Nanobody design against a DUF2489 domain-containing protein

The target is a DUF2489 domain-containing protein from Gammaproteobacteria.

Target sequence: MATSKLPKEYAQVAAVAEQMLSGQIHYLDGALQLSRLRHAVGAYENDPDFFPFIGINHEIDNLPIPGGFEYADQTLRNQYESEINASVEWAKAHSLHQCQALAERFG

Starting nanobody, numbered sequentially along the chain: QVQLQESGGGLEQAGDSLRLSCAASGLTDNTYAMGWFRQAPGKEREFVAYIFLSPPSTYYTNSVKGRFTISRDNAKNTVYLQMNSLKPEDTAVYYCARYVTDTDGGRPSSYIYWGQGTQVTVSS

All structures here are computer models, and every effect on binding is predicted from them rather than measured.

The first mutant is Y99F/S109N, in the binder's CDR3. In the starting design, which is the initial baseline, Y99 lies against target P48 and F51, and S109 makes a backbone hydrogen bond with target H97. The result is a predicted loss. The mutant cannot be placed reliably on the target, so no contacts show whether the missing hydroxyl, the new amide or their combination is responsible.

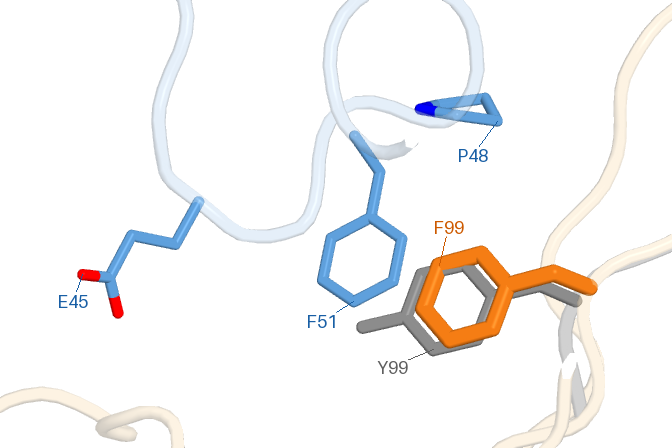
Y99F beside target E45, P48 and F51, with the old side chain in gray, the new one in orange and target residues in blue. Throughout, dashed lines are the polar contacts of just the one model drawn; the text goes by what most predictions agree on, which may be fewer bonds.

P55A/R107E/S110R spans two loops. In CDR2, P55 touches target H94. In CDR3, R107 touches target E104, while S110 meets target P48 and hydrogen-bonds to D49 and Q98. A large predicted loss follows, with no dependable model of the complex. Arginine may be too bulky for the serine's polar niche, and glutamate may be repelled by target E104, but the effects cannot be separated.

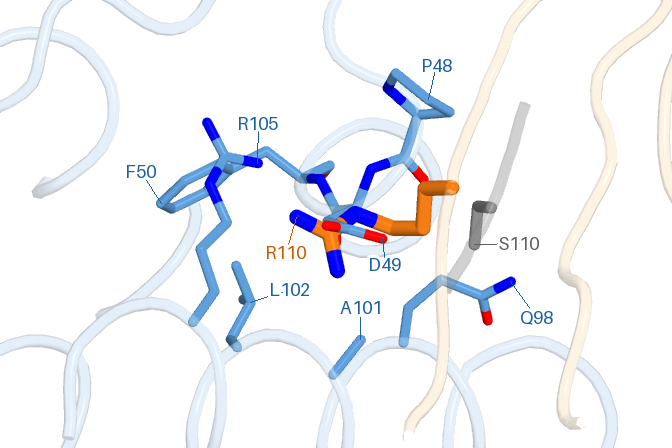
S110R, overlaid on the baseline pose, among target residues including P48, D49 and Q98.

In S54N/S57K/S109L, three serines change. S54 and S57 belong to CDR2, where the former grazes target H94 and the latter rests on target W90, and S109 has its backbone bond to target H97. Predicted binding stays about level, and the baseline is kept. K57 touches target W90 and H94 and forms a salt bridge with E59, N54 remains peripheral, and L109 keeps the backbone bond. Binder S110 loses its backbone bond to target D49, which may offset any benefit from the new charge pair.

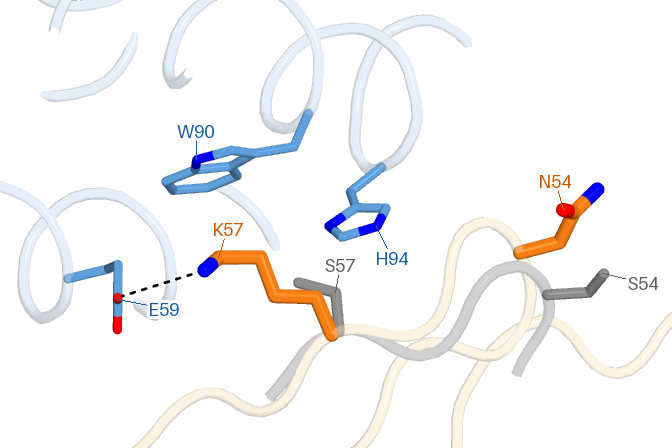
S57K and S54N near target E59, W90 and H94, with the old binder overlaid on the new pose.

Y99T/S109G shrinks the CDR3 residue that covers target P48 and F51 and the one bonded to target H97. The predicted loss is large, and the binding geometry is left uncertain. Threonine probably cannot cover a proline and a phenylalanine as an aromatic ring does, although glycine could also loosen the loop.

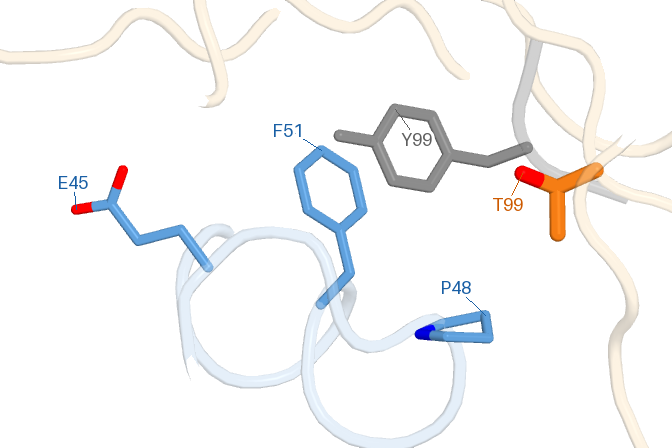
Y99T with target E45, P48 and F51.

Y59F/T101Q alters a CDR2 tyrosine that touches target H58 and a CDR3 threonine that touches target H97. Together the swaps give a predicted gain, and both enter the baseline. F59 now lies against target F51, G55 and E59. Q101 stays on target H97 and adds a hydrogen bond to Q98, though binder S110 loses its backbone bond to target D49. Either the new ring contacts or glutamine's longer reach could account for the gain.

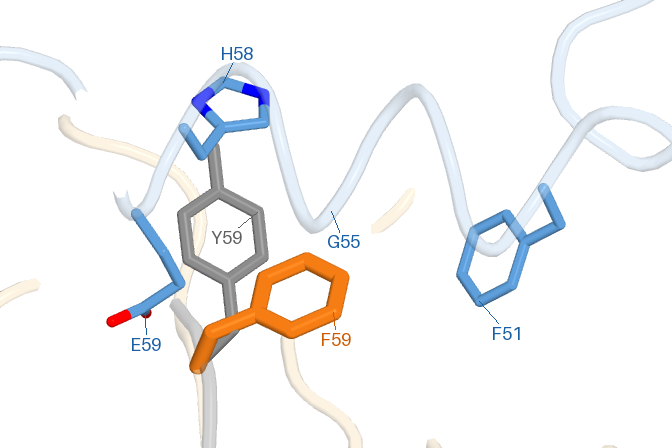
Y59F among target F51, G55, H58 and E59, with the old binder overlaid on the new pose.

F52I exchanges the CDR2 ring that contacts target P52 and H94 for a branched aliphatic side chain. This comes out as a predicted loss. I52 reaches only H94, and binder F59 parts from target F51, while binder P108 picks up a contact with target E104. Hydrophobicity alone seems insufficient here, as the ring's length and flat face probably let it bridge the two target residues.

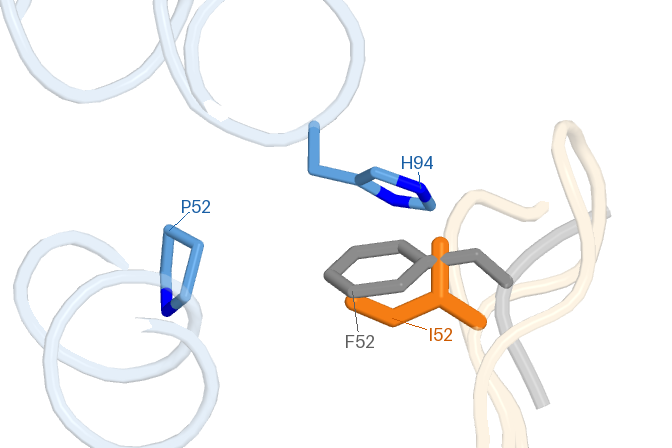
F52I next to target P52 and H94.

F59Y returns the hydroxyl to the CDR2 ring lying against target F51, G55 and E59. The prediction hardly moves, so F59 stays. Y59 contacts target G55 and hydrogen-bonds to H58, apparently an even trade. Because this mutant differs from the start only by T101Q, it points to the glutamine as the main source of the earlier gain.

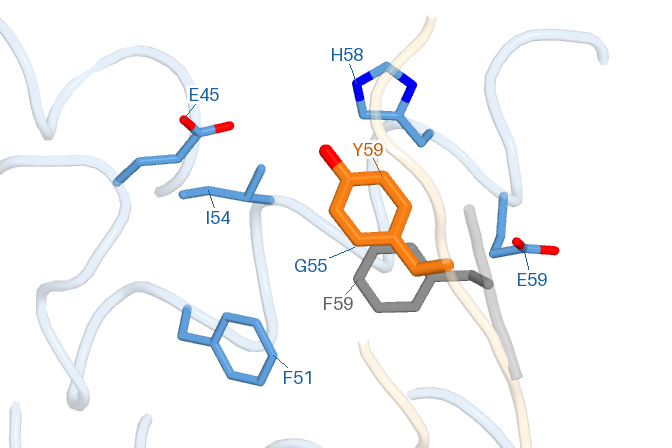
F59Y with nearby target residues, including F51, G55, H58 and E59.

D102E lengthens an acidic CDR3 residue that makes a backbone hydrogen bond with target H97. Neither gain nor loss is predicted, and the swap is not kept. E102 makes the same bond, as is reasonable for a backbone interaction. Binder R107 leaves target E104 at no evident cost.

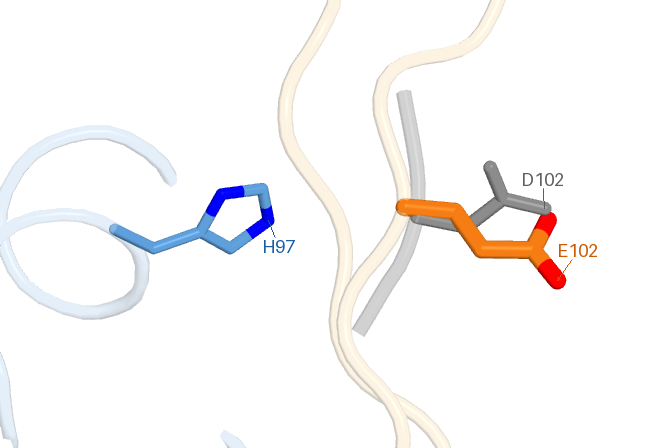
D102E beside target H97.

Y50N puts a small amide in place of the CDR2 ring that touches target F51. It brings a predicted gain and joins the baseline. N50 still touches F51, so the contacts do not explain the improvement. One possibility is that a smaller residue lets the surrounding surfaces fit together more easily.

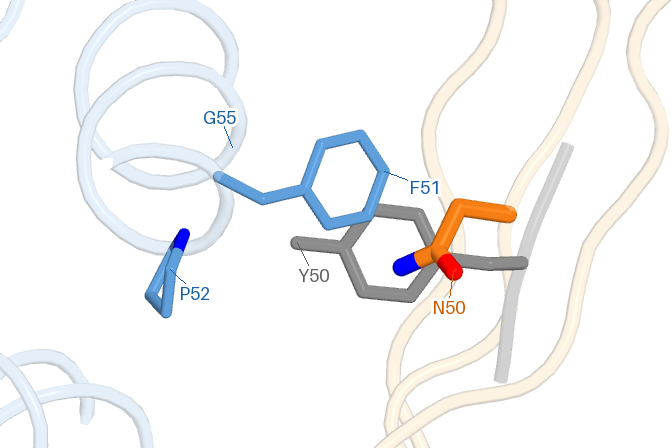
Y50N near target F51, P52 and G55.

F52V/P55V places two valines in CDR2. In the current baseline, F52 contacts target P52, G55, W90 and H94, while P55 sits against H94 and shares a backbone hydrogen bond with it. The mutant suffers a large predicted loss and has no trustworthy placement. Removing the ring probably hurts, as with F52I, and losing proline's constraint on the loop may add to the damage.

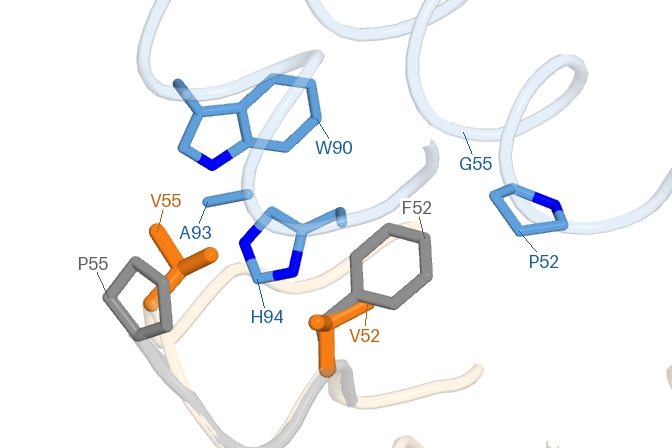
F52V and P55V, overlaid on the baseline pose, with target P52, G55, W90, A93 and H94.

P55F/Y99G adds a ring at the CDR2 proline beside target H94 and removes the CDR3 ring from target P48 and F51. Here too the predicted loss is large, and the new contacts cannot be read with confidence. Glycine would leave a hydrophobic patch uncovered, and phenylalanine might crowd the target helix carrying H94. Either could be responsible.

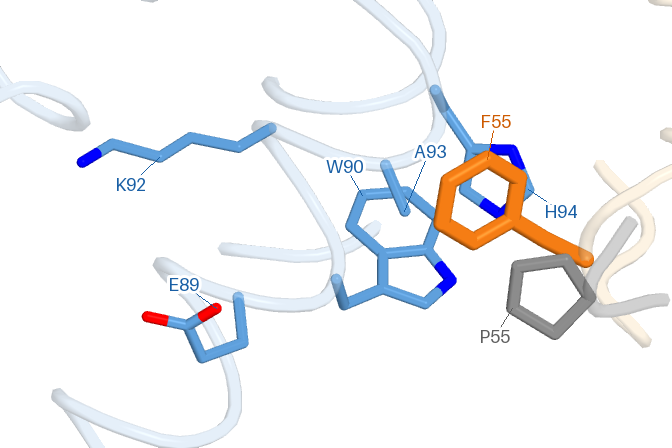
P55F, overlaid on the baseline pose, near target residues including W90, A93 and H94.

Y99F/D102T/P108Y lies wholly in CDR3. Y99 covers target P48 and F51, D102 has its backbone bond to target H97, and P108 rests along target H97, Q100 and A101. The outcome is a predicted gain, and all three swaps carry forward. F99 and T102 preserve the old contacts, while Y108 keeps the proline's partners and adds contact and a backbone hydrogen bond with target E104. Broader coverage of this helix is a plausible cause, though no swap is isolated. The hydroxyl at position 99 appears dispensable in this setting.

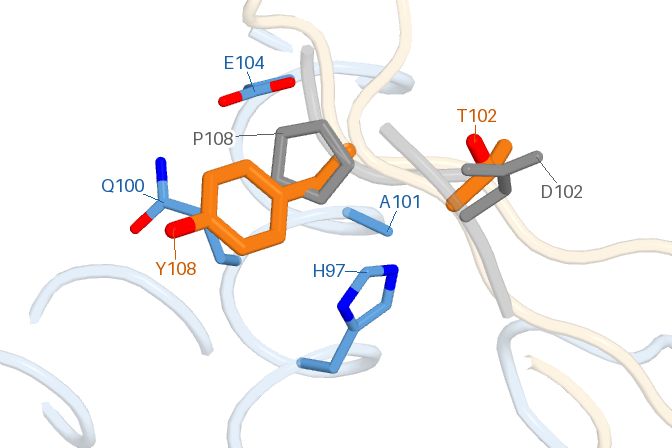
P108Y and D102T with target H97, Q100, A101 and E104.

F52Y/F99W/S110G enlarges two rings and removes a small polar side chain. F52 in CDR2 touches target P52, W90 and H94. In CDR3, F99 covers target P48 and F51, and S110 hydrogen-bonds to target D49 and Q98. The combination produces a large predicted loss, without a well-defined complex. Glycine cannot make serine's side-chain bonds, and either larger ring may overfill its site.

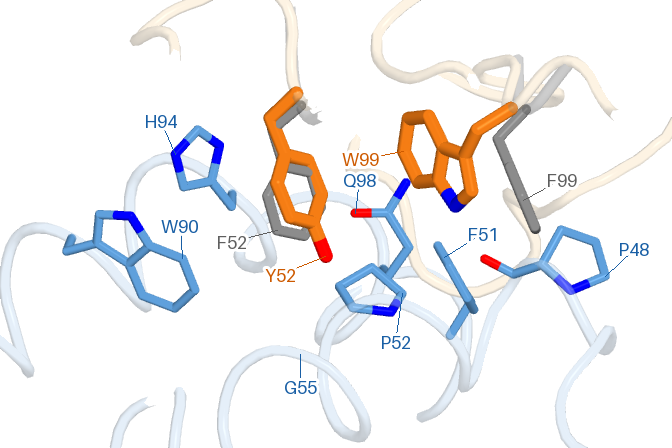
F52Y and F99W, overlaid on the baseline pose, among target residues including P48, F51, P52, W90 and H94.

N50Y/S57W/Y108K changes two CDR2 residues, N50 against target F51 and S57 hydrogen-bonded to target W90, along with the CDR3 tyrosine spanning target H97, Q100, A101 and E104. A large loss is predicted. Y50 still meets F51, W57 touches W90 without the hydrogen bond, and K108 keeps the backbone bond to E104 but no longer rests against it. In CDR1, binder Y32 loses its contacts with target P48, P52 and Q98. Added bulk in CDR2 may shift the binder, though the lysine could also contribute.

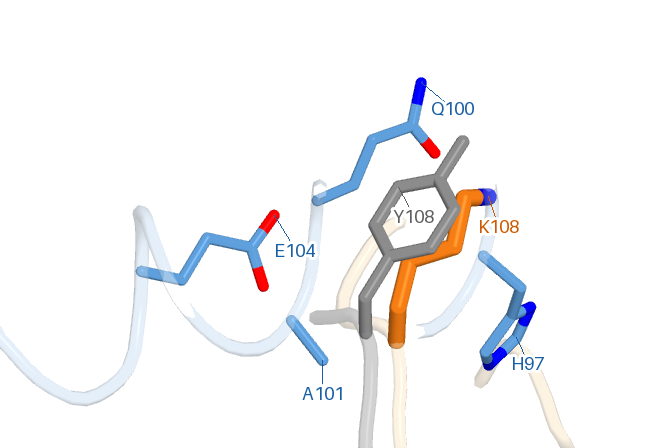
Y108K with target H97, Q100, A101 and E104.

F59P introduces proline where the CDR2 ring now contacts target F51, G55 and H58. This single swap causes a large predicted loss. P59 retains only G55, and CDR1 rearranges its contacts: binder Y32 and A33 meet target F51, and Y32 leaves target P52 and trades its hydrogen bond to the P48 backbone for one to Q98. Proline probably both removes useful ring surface and distorts the local backbone.

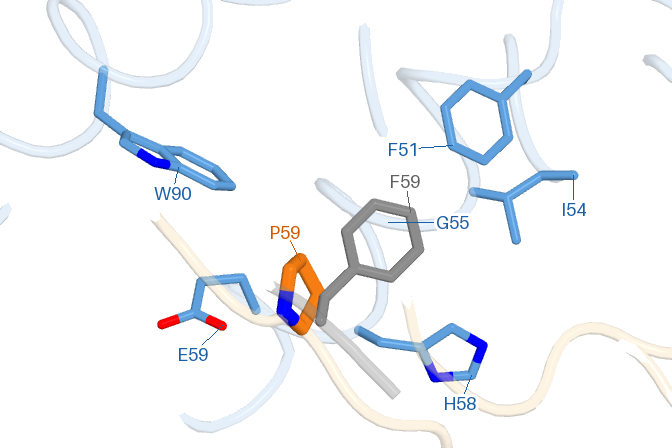
F59P among target residues including F51, G55 and H58.

F52Y/S54V adds a hydroxyl to the CDR2 ring against target P52, W90 and H94, and replaces a serine that only brushes target A93 and H94. The pair gives a large predicted loss and no reliable binding arrangement. Both mutants containing F52Y fare badly, which suggests that the site has no room or partner for the hydroxyl, but neither tests that swap alone.

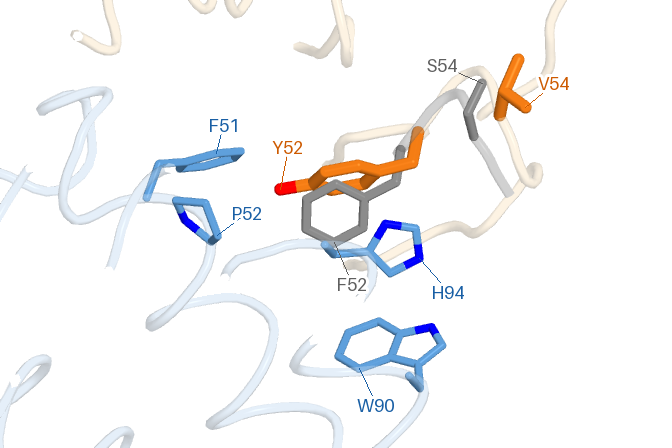
F52Y and S54V, overlaid on the baseline pose, with target F51, P52, W90 and H94.

The best design is the baseline carrying Y50N/Y59F/Y99F/T101Q/D102T/P108Y. It shows a large predicted gain over the start, and its interface is modelled with confidence.

Final sequence: QVQLQESGGGLEQAGDSLRLSCAASGLTDNTYAMGWFRQAPGKEREFVANIFLSPPSTFYTNSVKGRFTISRDNAKNTVYLQMNSLKPEDTAVYYCARFVQTTDGGRYSSYIYWGQGTQVTVSS

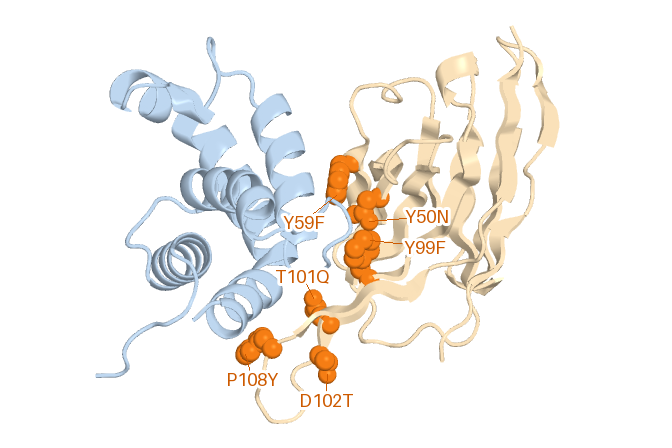
The final complex, with the target in pale blue, the binder in pale orange and the side chains that differ from the start as orange spheres.

The predictions favor a binder that covers target P48, F51, P52 and the neighboring helical surface with aromatic rings. Binder position 52 does best as phenylalanine, bridging target P52, W90 and H94. Position 59 accepts phenylalanine or tyrosine near target G55 and H58, and either ring can serve at position 99 over target P48 and F51. Position 50 does better with the smaller asparagine than with tyrosine. Binder Y32 supports this patch, while framework F37, F47 and W114 meet the target loop at E45 and N46, although none of these is varied.

Along the target helix from H97 to E104, the models favor glutamine at binder position 101 to reach target Q98, with backbone bonds to target H97 from positions 102 and 109, where the side chain has some freedom. Tyrosine at 108, proline at 55 and a serine at 110 bonded to target D49 and Q98 are also worth keeping, though that evidence comes from combined swaps. The predictions argue against aliphatic residues at 52 and proline at 59 and, less directly, against tyrosine at 52, very small residues or tryptophan at 99, and bulky rings at both 50 and 57.